The target was a bacterial DUF5615 domain-containing protein.

Target sequence: MKILIDMNLSPDWVAVFGRYNITAVHWSTVGDTREKDSVIMEWARTNGYIVFTHDLDFGSLLAATGANTPSVIQVRTQDILPSSIENIVISALNQFESSLFSGALLTVDKAQSRVRILPIKRG

Starting minibinder sequence: QQQLQQEFYKAEDKLLEYVAEVRENFVKKVGPKGKKLQKKFEKFLLKILKNFKNFWKKKIANQ

Folding the sequences together gives this model.
Amino acid sequence: MKILIDMNLSPDWVAVFGRYNITAVHWSTVGDTREKDSVIMEWARTNGYIVFTHDLDFGSLLAATGANTPSVIQVRTQDILPSSIENIVISALNQFESSLFSGALLTVDKAQSRVRILPIKRG
Amino acid sequence: QQQLQQEFYKAEDKLLEYVAEVRENFVKKVGPKGKKLQKKFEKFLLKILKNFKNFWKKKIANQ
């Protein structure tokens, strides 16, 4: 499992995922920090990364293009600091690992996480 | 406001599904030879989603 952390989440997530033996990179170490989300998403797809983000822009791209990869993890909590949400993020990754491997949009919330299998469809 | 944010996420979920359905129907109608039209429609859908996001950002900020 390889995770690409979007610009809207802390680079500290790299070390957090590392403690769970999850490979992660922050986009700021990969490419242009002002890069378009479509380019970031294509990079993730071609390099086998799951996108980890706080923004809905990647979910929008999945819906509008009908893509079945990359998988996207969207954090929907108010506090996005790793110290505050590490446990719910890791728990959601473990719970939905097979779906994330095949192609999914995972939304992470303190109450419950929800998974949608890609391509996004009317449920 | 917490309640407003949850209304946004509910609306977002419904809109993503609606957009996906509309896209699928459009692709079926234009077929594989309509790739330029499919790309234009994709851009149109992304604009709708951006306007939706901007509307909710303002609504939540002005609570």
């Amino acid at each position: 499992m390889k995770i690409l952390i979007d610009m809207n989440l802390s680079p500290d997530w790299v070390a957090v995922f590392g403690r769970y033996n999850i490979t992660a990179v922050h986009w700021s170490t990969v490419g242009d920090t002002r890069e378009k989300d479509s380019v970031i998403m294509e990079w993730a797809r071609t390099n086998g990364y799951i996108v980890f983000t706080h923004d809905l822009d990647f979910g929008s791209l999945l819906a509008a293009t009908g893509a079945n990869t990359p998988s996207v993890i969207q954090v929907r909590t108010q506090d996005i600091l790793p110290s505050s949400i590490e446990n719910i993020v890791i728990s959601a990754l473990n719970q939905f690992e097979s779906s994330l491997f095949s192609g999914a949009l995972l939304t992470v919330d303190k109450a419950q996480s929800r998974v949608r299998i890609l391509p996004i469809k009317r449920g | 406001q917490q309640q407003l944010q949850q209304e946004f996420y509910k609306a977002e979920d419904k809109l993503l599904e609606y957009v996906a359905e509309v896209r699928e129907n459009f692709v079926k109608k234009v077929g594989p030879k309509g790739k330029k039209l499919q790309k234009k429609f994709e851009k149109f859908l992304l604009k709708i989603l951006k306007n939706f996001k901007n509307f909710w950002k303002k609504k939540i900020a002005n609570q």

Every structure and every change in binding here came from computation, not from measurement.

## Variant 1: E42Y

With E42Y, predicted binding weakened sharply. E42, in the binder's second helix, had rested against target A64 and T65, and tyrosine met the same pair, while binder L46 lost touch with target S60. The bulky ring may have fitted poorly against these small residues and nudged the helix, although the contacts hardly explained so large a loss.

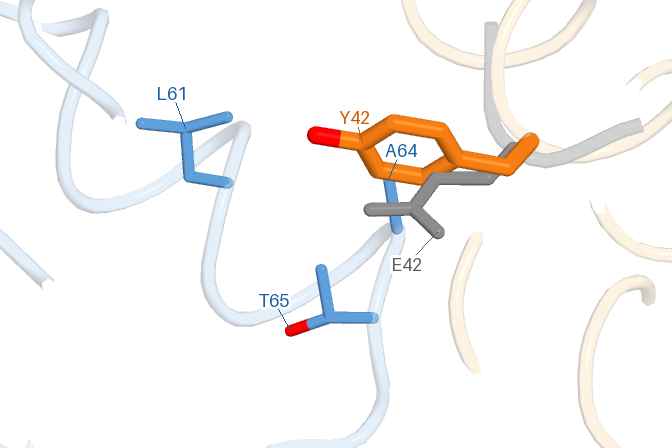
E42Y beside target L61, A64 and T65, with the old side chain in gray, the new one in orange and target residues in blue. Each close-up shows one of several predicted models, with close polar atoms joined by dashes; the text counts only contacts that most of the models share.

## Variant 2: Y9W+E12K+E42D

The Y9W+E12K+E42D variant was expected to bind more weakly than the parent. In the binder's first helix, E12 had made a salt bridge to target R76 and a hydrogen bond to Q74. Lysine bonded instead to target S60 and the L56 backbone. Tryptophan at 9 lay against target L56 and R76 but lacked tyrosine's bond to the R76 backbone, and the shorter aspartate at 42 reached only target A64. Loosening the polar links to that arginine plausibly hurt, but no single edit could be blamed.

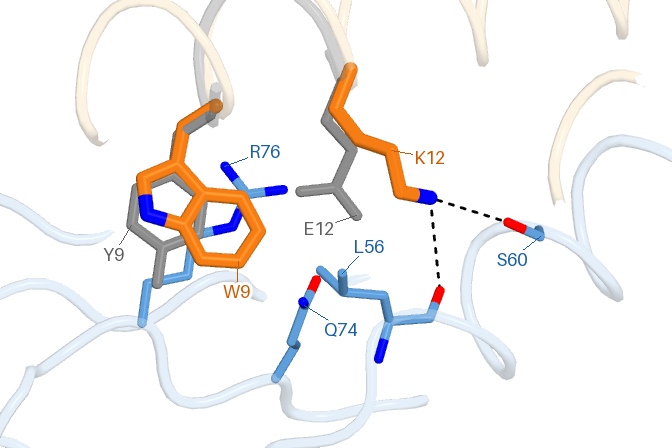
E12K and Y9W with target L56, S60, Q74 and R76.

## Variant 3: R23T

The model suggested that R23T left affinity far lower than before. The long arginine, in the binder's first helix, had stretched along target A64, T65 and G66. Threonine touched target A64 and hydrogen-bonded to the backbone there and at A63, but no longer reached T65 or G66. Apparently, new hydrogen bonds could not make up for lost reach.

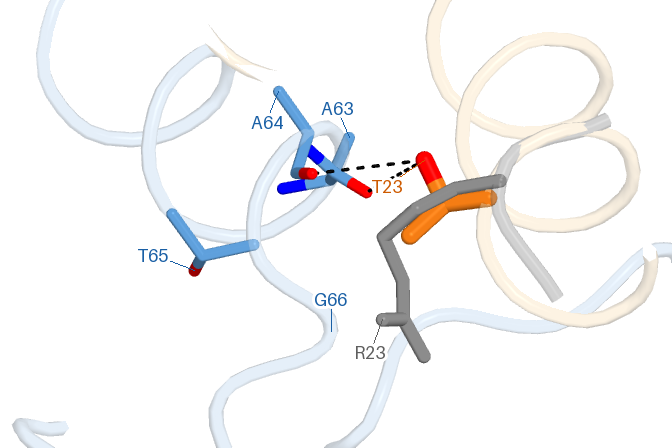
R23T beside target A63, A64, T65 and G66.

## Variant 4: D13W

After D13W, the binder showed about the same computed affinity as the parent. D13, in the first helix, had formed salt bridges with target R76, R114 and R116. Tryptophan gave those up and leaned against target L105 and R116. Its broad ring perhaps recovered in packing what was lost in charge pairing. The edit was not kept.

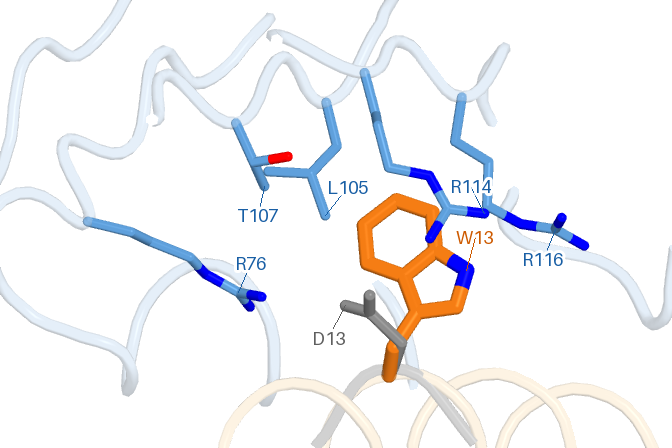
D13W among target R76, L105, T107, R114 and R116.

## Variant 5: Y9E

With Y9E, modelled binding weakened. The binder's tyrosine had both lain against target R76 and hydrogen-bonded to its backbone. Glutamate did neither, and rather than pairing with that arginine, it sat near the target's negatively charged D109. Lost packing and charge repulsion probably both contributed.

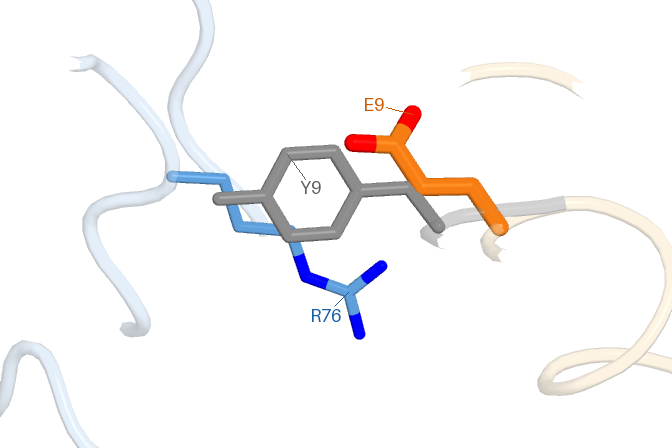
Y9E next to target R76.

## Variant 6: L49F

The L49F variant was expected to bind more tightly than the parent. Leucine, in the binder's second helix, had touched only target S60, whereas phenylalanine spanned L56, S60 and A63 along one face of a target helix. Binder F52 also came against target L56, though binder L16 let go of target A63. The larger, flat side chain seemed to cover this surface better, and the variant became the parent.

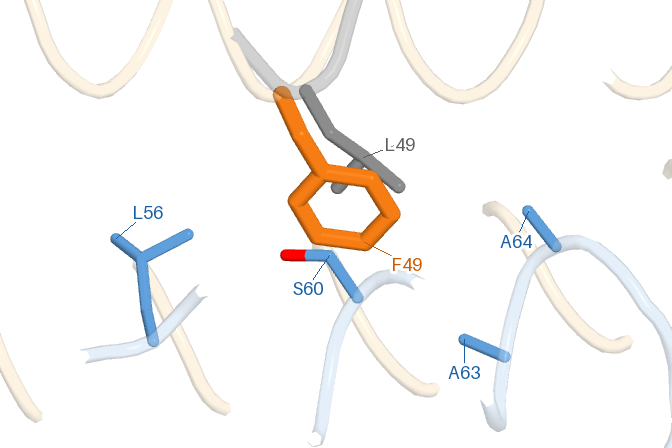
L49F with target L56, S60, A63 and A64.

## Variant 7: P32K+E42A+F49L

The model put affinity far lower after P32K+E42A+F49L. Going back to leucine at 49 shrank that contact to target S60 alone, undoing the previous gain. Alanine at 42 lost target T65 and only grazed A64, while binder position 32, in a loop, had no lasting contact with either side chain. The reversal likely explained part of the drop, but the other edits' shares could not be separated. The parent kept F49.

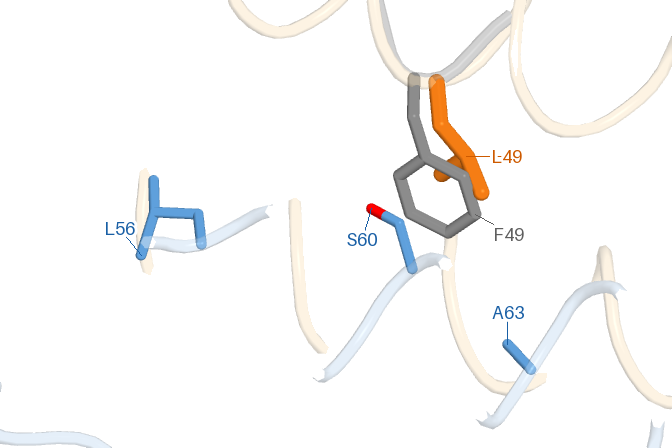
F49L with target L56, S60 and A63.

## Variant 8: R23Q

After R23Q, predicted affinity was roughly level with the parent's. Glutamine gave up arginine's contacts with target A64 and G66, but stayed against T65 and hydrogen-bonded to its backbone. Set beside the threonine result, this suggested that reaching target T65 mattered more here than carrying a positive charge. The parent was unchanged.

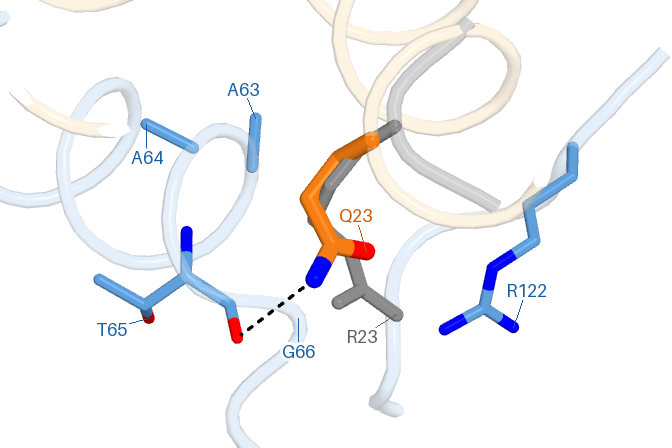
R23Q near target A63, A64, T65, G66 and R122.

## Variant 9: R23L+E42F+F52I

With R23L+E42F+F52I, computed binding fell steeply. In the parent, binder R23 and E42 had both met target T65, and binder F52 had touched target L56. The edits made two charged side chains hydrophobic and removed the ring at 52. This variant could not be placed reliably on the target, so there were no new contacts to explain the loss.

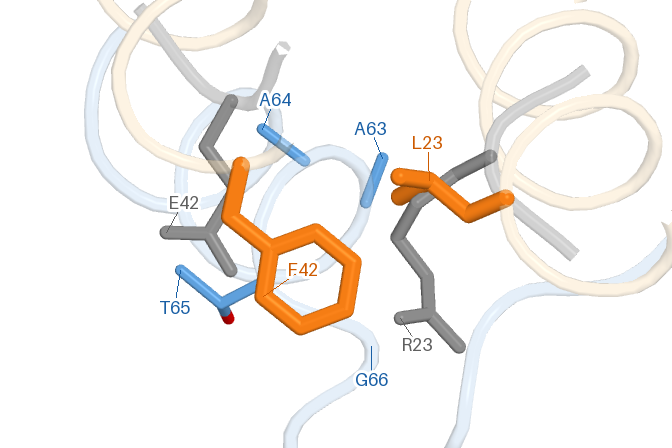
R23L and E42F with target A63, A64, T65 and G66.

## Variant 10: A20V+E42R+L46A

Compared with the parent, A20V+E42R+L46A was expected to bind much more weakly. Binder L46, in the second helix, had nestled against target S60, L61 and A64, and alanine held none of them. Valine at 20 added target A63 and K121 to the existing I120 contact, and arginine at 42 still touched target T65 despite the reversed charge. Losing leucine's hydrophobic packing was a plausible cause, though it was never tested alone.

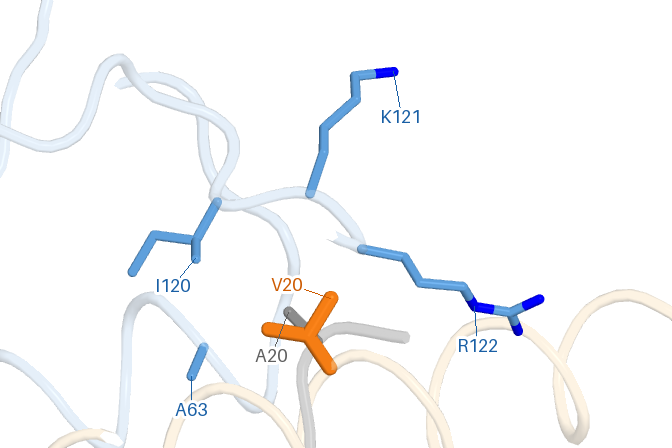
A20V among target A63, I120, K121 and R122.

## Variant 11: K53Y

The model indicated that K53Y lowered affinity. Tyrosine preserved this second-helix position's contact with target L56 but could not replace lysine's salt bridge to target D57. The first helix gained some contacts, yet binder F8 and E12 both came away from target L56. The missing charge pair, perhaps with this rearrangement, seemed responsible.

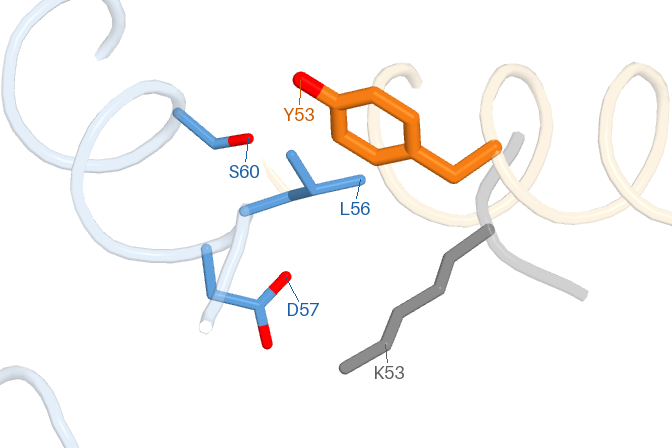
K53Y beside target L56, D57 and S60.

## Variant 12: E12H+Y18I+R23H

After E12H+Y18I+R23H, the binder showed a predicted gain in affinity over the parent. Histidine at 12 stayed against target L56 and exchanged glutamate's links to target Q74 and R76 for a hydrogen bond to S60. Histidine at 23 kept target A64 and T65 and added a bond to the A64 backbone. Binder position 18 had no persistent contact before or after. Elsewhere, binder Y9 gained target L56 and binder L16 regained target A63, while binder F52 and K53 left target L56.

Histidine's compact ring can pack and hydrogen-bond at once, which may have suited both sites. Still, lysine at 12 had also bonded to target S60 in a variant that fared worse, so that bond guaranteed nothing. None of the three edits was isolated, and all passed into the new parent.

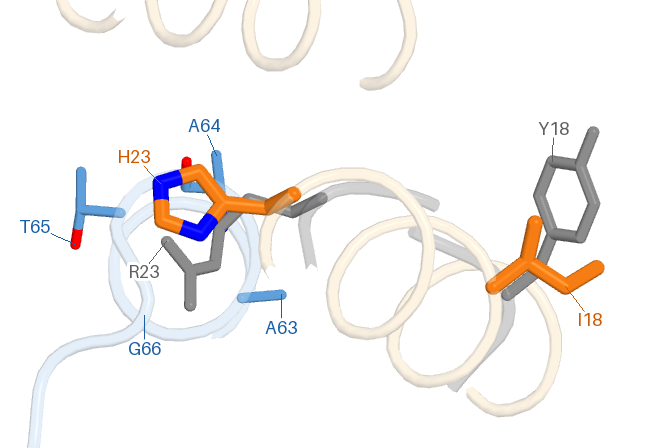
R23H and Y18I with target A63, A64, T65 and G66.

## Variant 13: Q5Y

With Q5Y, predicted binding held about steady. Glutamine, early in the binder's first helix, had made no lasting contact, and tyrosine merely brushed target Q78, while binder L16 slipped off target G59. The ring probably buried too little surface to matter, and it was not retained.

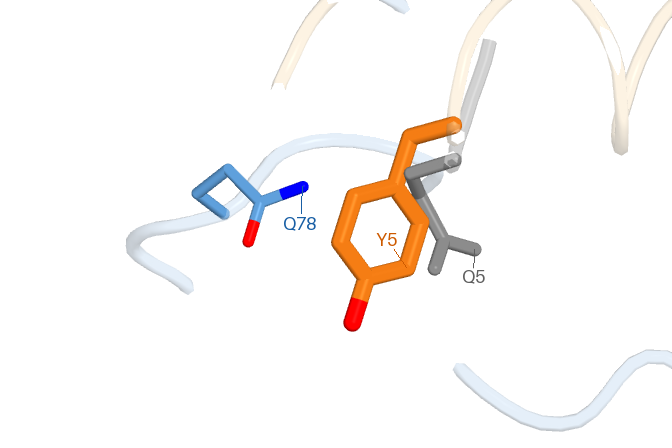
Q5Y near target Q78.

## Variant 14: K40A

The K40A variant was expected to bind about as tightly as the parent. Neither lysine nor alanine at this second-helix position engaged the target consistently. Binder L16 again lost target G59, apparently at little cost, and the parent stayed as it was.

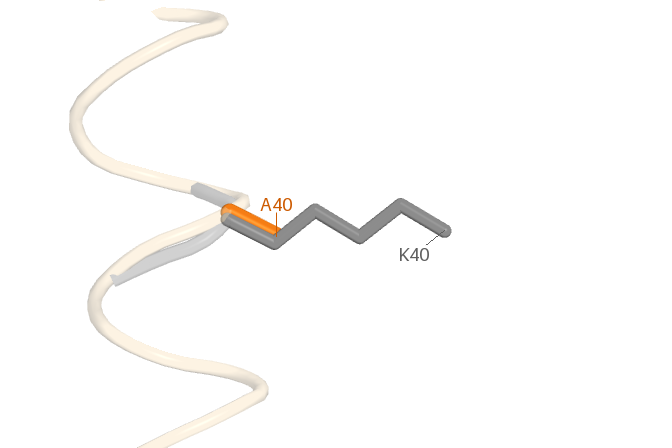
K40A, with no target residue close enough to be drawn.

## Variant 15: N54T

The model suggested that N54T left affinity about where it had been. Although next to binder K53, neither asparagine nor threonine found a regular partner on the target. That probably explained why swapping these small polar residues did so little, and the edit was set aside.

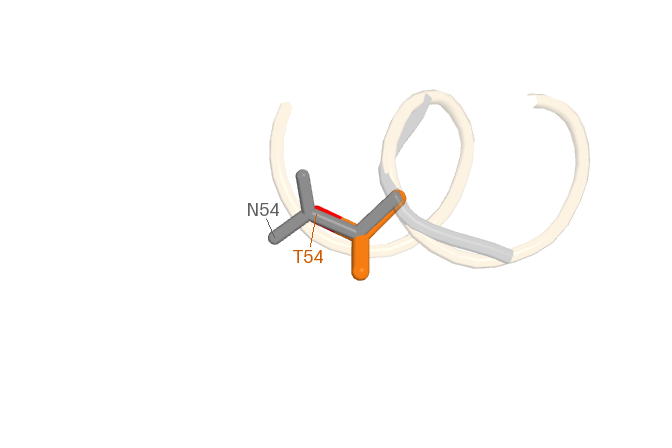
N54T, with no target residue near enough to appear.

## Variant 16: K33G

After K33G, computed affinity was on a par with the parent's. This binder loop position made no sustained contact as lysine or as glycine, so the loop seemed to tolerate losing a charge and gaining flexibility. The edit was not carried forward.

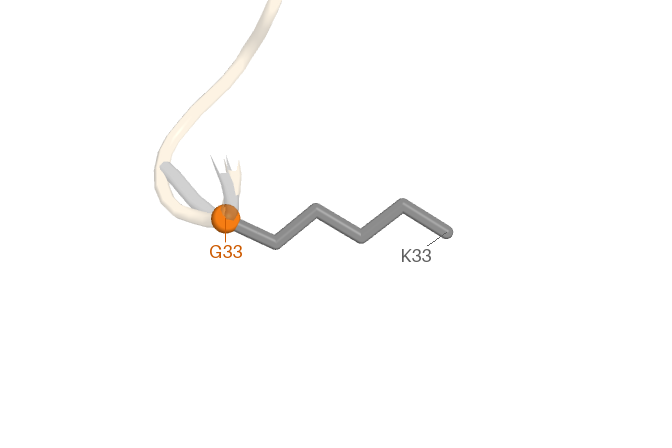
K33G, with no target residue within drawing range.

## What the predictions favored

The best design was variant 12, which carried E12H+Y18I+R23H+L49F relative to the start. It was predicted to bind far better than the starting design, and its interface was modelled with confidence.

Final sequence: QQQLQQEFYKAHDKLLEIVAEVHENFVKKVGPKGKKLQKKFEKFLLKIFKNFKNFWKKKIANQ

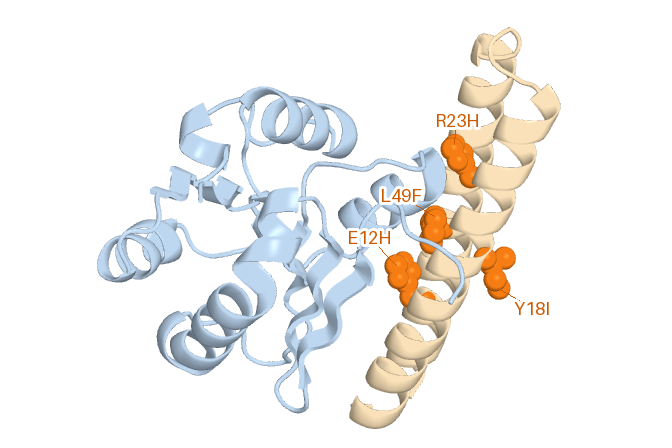
The whole final complex, with the target in pale blue, the binder in pale orange and the side chains changed by E12H+Y18I+R23H+L49F as orange spheres.

The predictions favored a hydrophobic binder face over the target's helical stretch from L56 to T65. Binder F8, Y9, L16, V19, L45, L46 and F49 supplied it, and the clearest single lesson was phenylalanine over leucine at 49. Alongside these, the best design used histidines at 12 and 23 to combine packing with hydrogen bonds. Position 23 seemed to need a polar side chain able to reach target T65, as arginine, glutamine and histidine all did.

Complementary charges surrounded that face. Binder K53 paired with target D55 and D57, while binder D13, E17 and E21 met the target's basic patch of R76, R116 and R122, although tryptophan served about equally at 13. Single edits at binder positions 5, 33, 40 and 54 made little difference.

The predictions argued against glutamate at binder position 9, a short threonine at 23, a bulky tyrosine at 42 and trading the positive charge at 53 for tyrosine. Every variant that replaced binder E42 fared worse, as did the one that trimmed L46, so keeping glutamate and leucine there looked prudent, though most of that evidence came from combined edits.